# Nanobody substitutions against a Weeksellaceae four helix bundle protein

Target, a four helix bundle protein from Weeksellaceae: MNKIKINLDKSNLNAIVYILMNFEIPVEASNFAFKALLSICEDVCIKLEKKAITERKNTKNFNISLKYFEAFALENVLRLFLDQNNEEHYILNSARLVANQINAKL

Starting nanobody, numbered sequentially along the chain: QVQLVETGGGLVQTGGSLRLSCKASGRTSSILSIGWFRQAPGKERDFVAKIKWITRTTTYADSVKGRFTISRDNASNMVYLLMNNLKPEDTAVYYCAAARRLAYDNNDPENFAYWGQGTQVTVSS

Predicted structure:
């Protein structure tokens, strides 16, 4: 499977990391397939945290490359977060930006 | 890998107090929350309290609300459970447990990936 590239700035990346560090998954979303995606997304969280440190002084947009299943898992978790939070603010806009980029390239 | 070590258990009279401590070590950046469970002989592990690692948001079982306080020291990997107004039904082995990121929001023991060895709390009549 080809890799998926997402383009974002450090503020978008920091918002995604914040979501992944603090979002508790609603038990109502539990199913066998989603548990597998959560396991993959734990590894994605580590990758994104490291990238956020690397890019902490970068004022330009940059790419992050994800394996197909990593991108799929990330989008699914971000969509679940967005379903639970429907107000307009920067963190939600960053989640939409990243989820929409992934979806367009899957 | 996260390791958890509990201390502070013991024997106390009804109405007394104890403070349990949990030291987390290893890859603590992966922790979503740290909590306490307790298990009486022949019973399942019951949720007591948890604290989110980053936000410090706390959750308590109904049976301990107003009596128990969970806290985390700011710059340390220590989590505390202050238990006041102890009752005989609080007698159990108390376990410190850590949930990894993206755990479910219910307080099921299965959502906690790392466990300490347990410390005995005995509340006498």
């Amino acid at each position: 499977m080809n890799k998926i590239k997402i383009n974002l700035d450090k503020s978008n990346l920091n918002a995604i990391v914040y979501i992944l560090m603090n979002f508790e998954i609603p038990v109502e979303a539990s199913n066998f397939a989603f548990k597998a995606l959560l396991s993959i997304c734990e590894d994605v969280c580590i990758k994104l945290e490291k990238k956020a440190i690397t890019e902490r002084k970068n004022t330009k947009n940059f790419n992050i490359s994800l394996k197909y299943f990593e991108a799929f898992a990330l989008e699914n978790v971000l969509r679940l977060f967005l379903d639970q939070n429907n107000e307009e603010h920067y963190i939600l806009n960053s989640a939409r930006l990243v989820a929409n980029q992934i979806n367009a390239k899957l | 890998q996260v390791q958890l070590v509990e201390t502070g258990g013991g024997l106390v009279q009804t109405g007394g107090s104890l403070r349990l401590s949990c030291k987390a070590s290893g890859r603590t950046s992966s922790i979503l929350s740290i909590g306490w469970f307790r298990q009486a002989p022949g019973k399942e592990r019951d949720f007591v309290a948890k604290i989110k690692w980053i936000t410090r948001t706390t959750t308590y079982a109904d049976s301990v609300k107003g009596r128990f306080t969970i806290s985390r020291d700011n710059a340390s990997n220590m989590v505390y459970l202050l238990m006041n107004n102890l009752k005989p039904e609080d007698t159990a082995v108390y376990y410190c447990a850590a949930a990894r990121r993206l755990a479910y929001d219910n307080n099921d023991p299965e959502n906690f990936a790392y466990w300490g060895q347990g410390t005995q709390v005995t509340v006498s009549s």

All structures and binding changes here were predicted by computer, and none was measured.

## D105I

D105I in CDR3 raised predicted affinity and became the baseline. The aspartate had hydrogen bonded to the backbone of target V27, but it also sat near the like-charged target E28. Isoleucine gave up that bond and the contact with target P26, while keeping the packing on target E24 and I25 and the backbone hydrogen bond to I25. Binder L102 and Y104 also gained contacts. Removing a negative charge from this acidic loop probably helped.

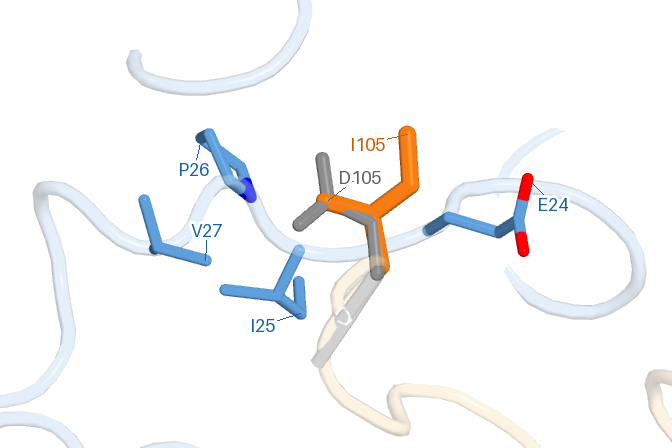
D105I beside target E24, I25, P26 and V27, with the old side chain gray, the new one orange and target residues blue. Each close-up shows one of several predicted models, with close polar atoms joined by dashes; the discussion ignores those that don't recur across predictions.

## L32N

Predicted binding was much weaker with L32N in CDR1. Leucine had rested against target N22 and E24, whereas asparagine hydrogen bonded to the backbone of target M21 and N22. Binder Y104 and I105 lost some packing too. In this background, the polar bonds apparently did not make up for the lost packing.

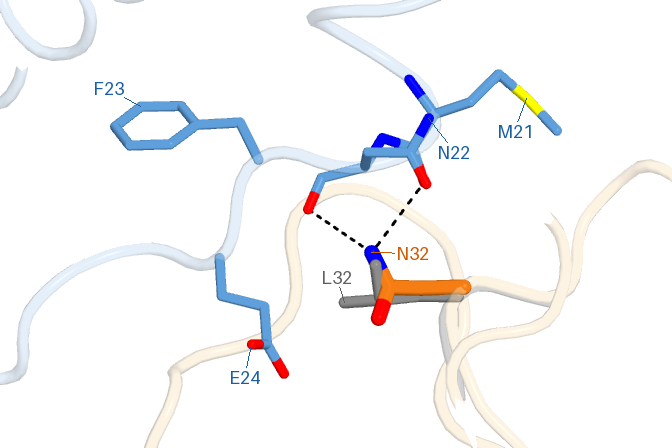
L32N with target M21, N22, F23 and E24.

## Y104L and I105N

This CDR3 double mutant ranked far below the baseline. Tyrosine had spanned the target loop from I25 to S30, hydrogen bonded to the A29 backbone and reached K35 and L38 on the helix. Leucine kept only I25 and S30. Binder N105 restored the contacts the original aspartate had made with target P26 and V27. The smaller footprint at 104 may have mattered, but the two effects could not be separated.

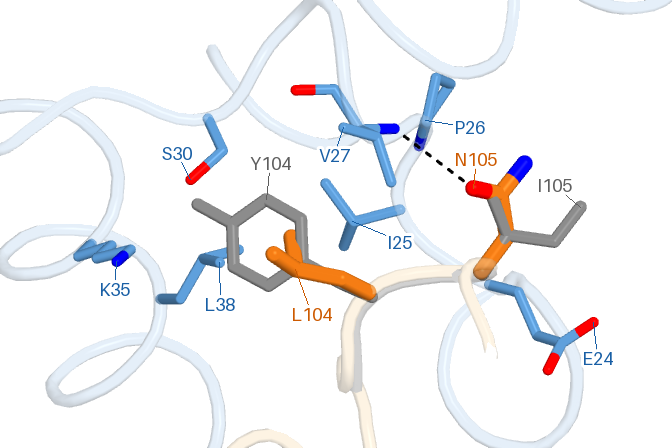
Y104L and I105N with target E24 to V27, S30, K35 and L38.

## S33K and T55D

Together, S33K in CDR1 and T55D in CDR2 were predicted to be beneficial, and both joined the baseline. Serine had made no consistent contact, while lysine formed a salt bridge with target E24. Threonine had only grazed target Y18 and N22, while aspartate packed against N22 and hydrogen bonded to it. Binder I54 also picked up target Y18. Both new side chains found complementary partners, so either could have driven the gain.

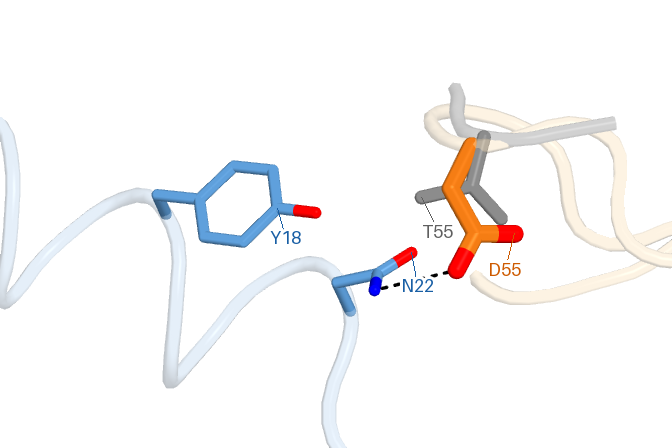
T55D with target Y18 and N22.

## L32N with K33 and D55 present

On the updated baseline, L32N was predicted to be neutral and was not kept. Asparagine again traded packing on target N22 and E24 for backbone hydrogen bonds, this time to F23 as well as M21 and N22. Perhaps binder K33 and D55, which held E24 and N22 themselves, made the leucine less necessary. The cost of a substitution can depend on its neighbors.

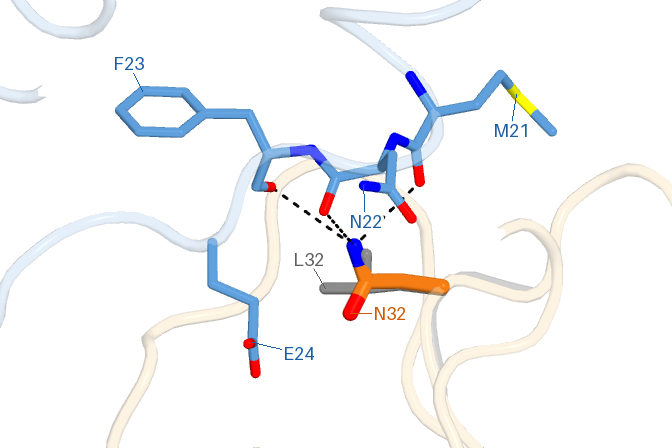
L32N with target M21 to E24.

## D55Y

D55Y in CDR2 was expected to reduce affinity sharply. Tyrosine lay against target Y18 and N22 but lacked the aspartate's hydrogen bond to N22, and binder I54 lost its contact with Y18. The ring may have displaced a useful neighbor while giving up a well-placed polar interaction.

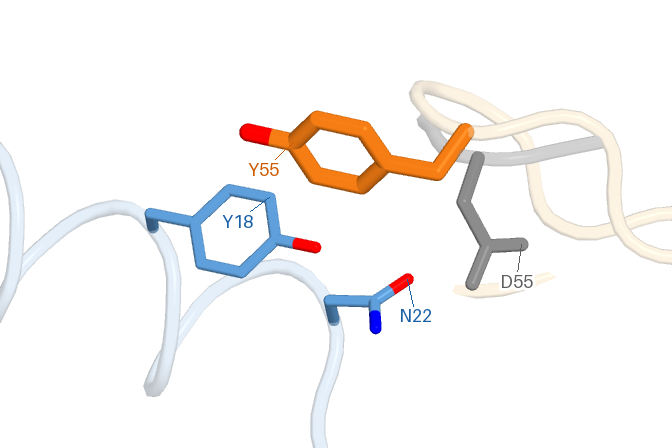
D55Y with target Y18 and N22.

## A103L and I105S

Predicted affinity fell steeply when A103L and I105S were combined in CDR3. In the baseline, both positions had made backbone hydrogen bonds to target I25. The mutant could not be placed reliably on the target, so its contacts offered no explanation. Crowding at 103 and lost packing at 105 were both plausible.

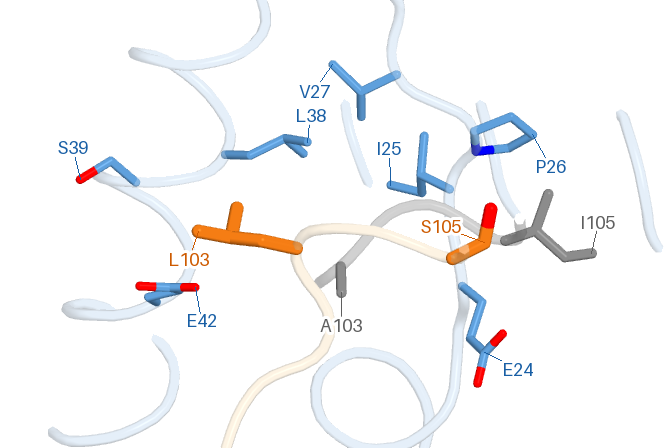
A103L and I105S with target E24 to V27, L38, S39 and E42.

## L102Q

L102Q in CDR3 was predicted to be strongly deleterious. Leucine had packed against target I25, C41 and E42, where loop meets helix. Glutamine only brushed these and target L20, F23 and L38, and binder R100 lost its salt bridge to E42. A polar amide was probably a poor match for this largely hydrophobic pocket.

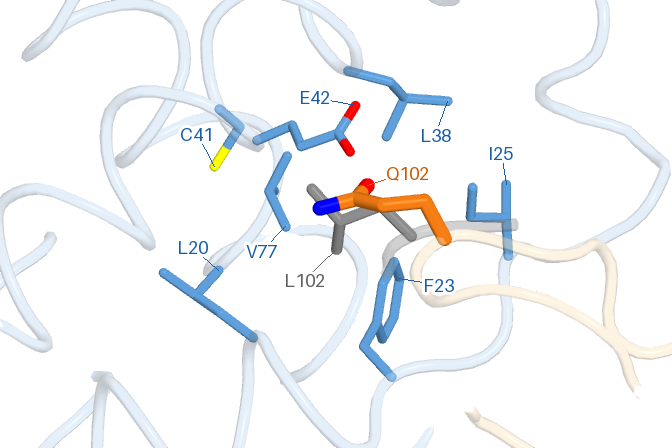
L102Q among target L20, F23, I25, L38, C41, E42 and V77.

## I54T and Y104R

The mutant carrying I54T in CDR2 and Y104R in CDR3 ranked much lower. Threonine exchanged isoleucine's packing on target Y18 and M21 for a hydrogen bond to N22. Arginine retained only target I25 and S30 from the tyrosine's broad patch. Binder K52 also lost a salt bridge to target E24, and binder D55 its hydrogen bond to N22. With both regions disturbed, neither substitution could be singled out.

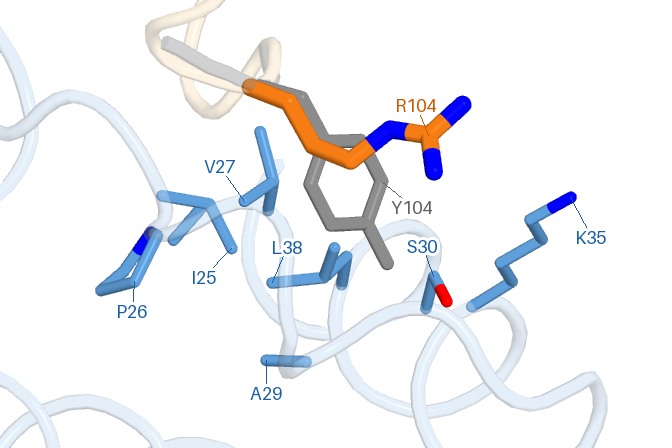
Y104R with target I25, P26, V27, A29, S30, K35 and L38.

## Y104P

Y104P left predicted affinity about the same, so the baseline kept its tyrosine. Proline made only glancing contact with target E24, I25 and S30, although binder L102 gained target L38. The contacts did not explain why so much packing could be spared. One possibility is that proline compensated by stiffening CDR3 in a suitable shape.

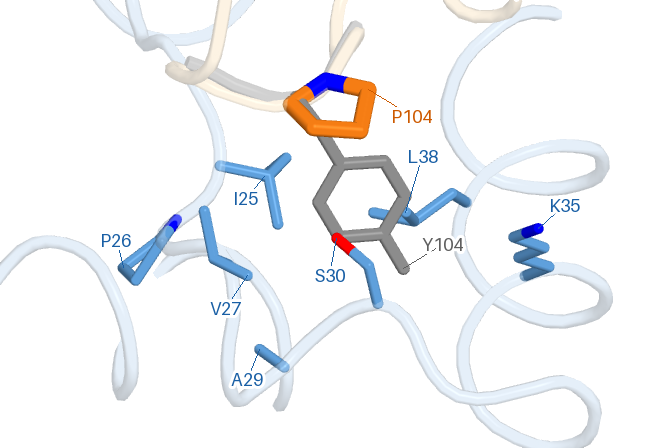
Y104P with target I25, P26, V27, A29, S30, K35 and L38.

## I105H

Predicted binding was weaker for I105H. Histidine added a hydrogen bond to target E24 and kept the backbone bond to I25, but no longer packed on I25. Next door, binder Y104 lost its hold on target A29 and L38. The ring may have nudged the loop enough to outweigh its new bond.

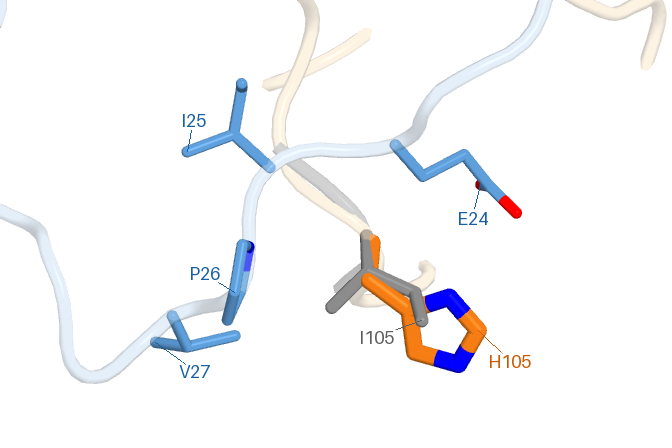
I105H with target E24 to V27.

## Y104H

On its own, Y104H lowered predicted affinity greatly. Histidine touched target I25 and S30 and hydrogen bonded to the P26 backbone, but no longer reached A29, K35 or L38. Binder K52 and D55 also lost polar bonds to target E24 and N22. Since proline had been tolerated, a smaller footprint could not be the whole reason. Histidine may have supplied neither tyrosine's reach nor proline's rigidity.

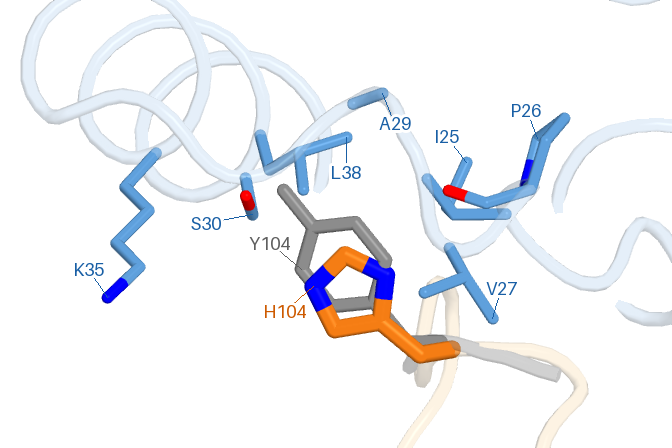
Y104H with target I25, P26, V27, A29, S30, K35 and L38.

## I105K

I105K ranked level with the baseline and was not adopted. Lysine preserved the packing on target E24 and the backbone bond to I25, though packing on I25 and binder K52's salt bridge to E24 disappeared. A positive charge near the acidic loop may have offset those losses, which would fit aspartate's poorer showing here.

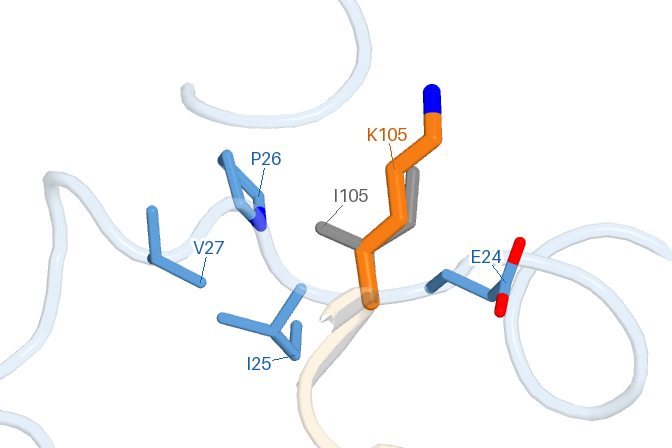
I105K with target E24 to V27.

## L102I

A large drop in predicted affinity followed L102I. Isoleucine contacted target L20, L38 and E42 but let go of I25 and C41, and binder Y104 lost its hydrogen bond to target A29. The two side chains are equally large and similarly hydrophobic, so the pocket seemed sensitive to shape, with isoleucine branching closer to the backbone.

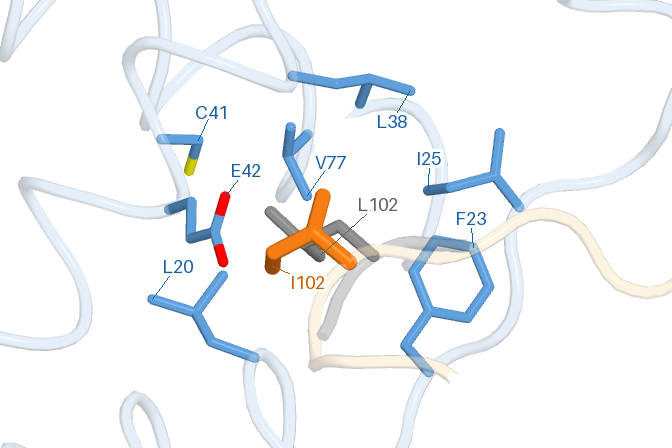
L102I among target L20, F23, I25, L38, C41, E42 and V77.

## L102S

L102S was also expected to reduce affinity severely. No dependable bound arrangement emerged, so there were no new contacts to compare. A small polar serine would presumably leave unfilled the space that leucine had occupied between target I25, C41 and E42.

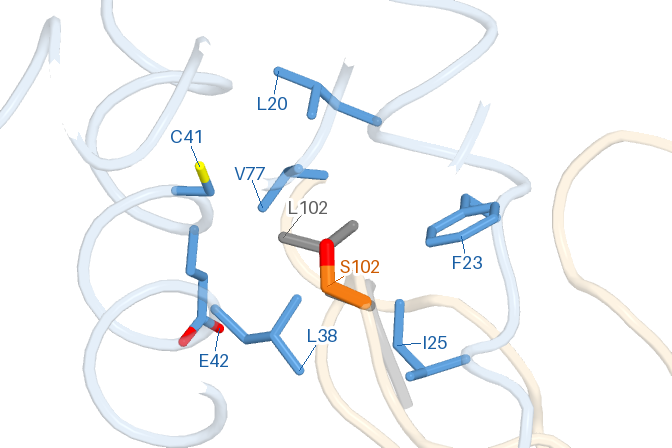
L102S among target L20, F23, I25, L38, C41, E42 and V77.

## A103S and N106G

This pair of CDR3 substitutions was predicted to be deleterious. Serine kept alanine's backbone hydrogen bond to target I25, but glycine lost asparagine's packing on target V27, and binder Y104 slipped away from target P26 and A29. Lost packing or a more flexible loop could have been responsible, though neither substitution was tested alone.

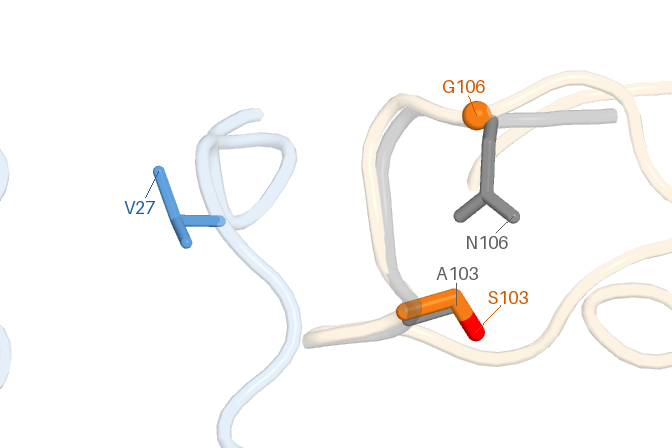
A103S and N106G with target V27.

## R101H

With R101H in CDR3, predicted binding was stronger, and the mutant became the baseline. Arginine had packed on target C45 and formed a salt bridge with E49. Histidine gave up the bridge and lay against both M21 and C45. A compact ring may have suited these sulfur-containing side chains better, and exposed salt bridges often contribute little because water competes for the charges.

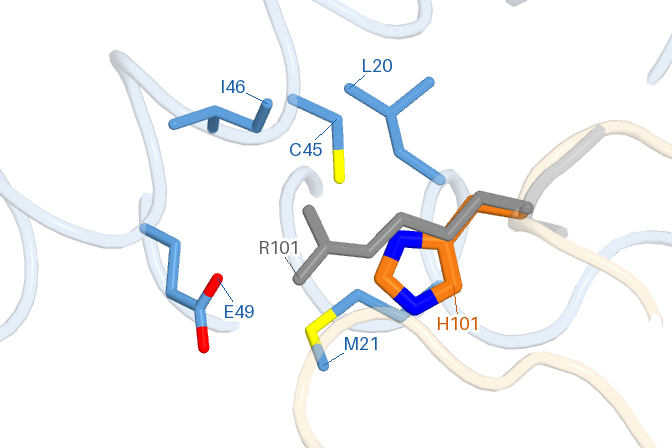
R101H with target L20, M21, C45, I46 and E49.

## The best design and what the target favors

The best design carried S33K, T55D, R101H and D105I. It ranked far above the starting nanobody, with a confidently modelled interface.

Its sequence: QVQLVETGGGLVQTGGSLRLSCKASGRTSSILKIGWFRQAPGKERDFVAKIKWIDRTTTYADSVKGRFTISRDNASNMVYLLMNNLKPEDTAVYYCAAARHLAYINNDPENFAYWGQGTQVTVSS

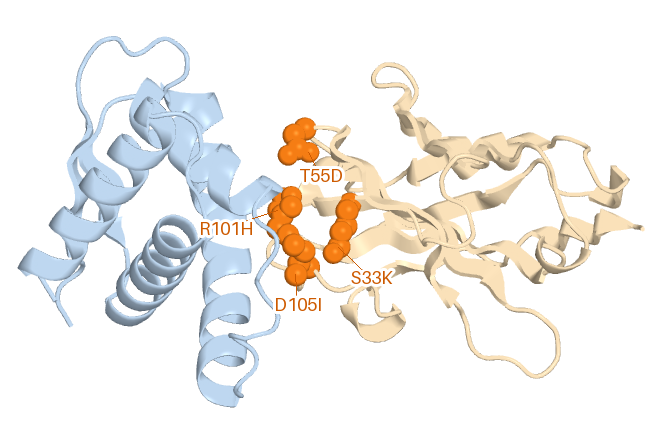
The final complex, with the target pale blue, the binder pale orange and side chains that differ from the start as orange spheres.

The predictions favor a CDR3 whose backbone pairs with target I25 through binder positions 103 and 105, with leucine at 102 filling the pocket by target L20, I25 and C41. Binder 101 does better with histidine against target M21 and C45 than with arginine. Tyrosine at 104 covers the target loop and adjacent helix, and only proline matched it among the replacements tried. Isoleucine or lysine suits 105.

Around that core, the favored design meets target E24 with K33 and K50, target E42 with R100, and target N22 with K52 and D55. Binder I54 covers target Y18 and M21, and leucine is the safer choice at 32.

The modelled results argue against polar or beta-branched residues at 102, histidine at 104 or 105, aspartate at 105 and tyrosine at 55. Changes at 54, 103 and 106 fared poorly too, but only in combinations, so their individual tolerance remains uncertain.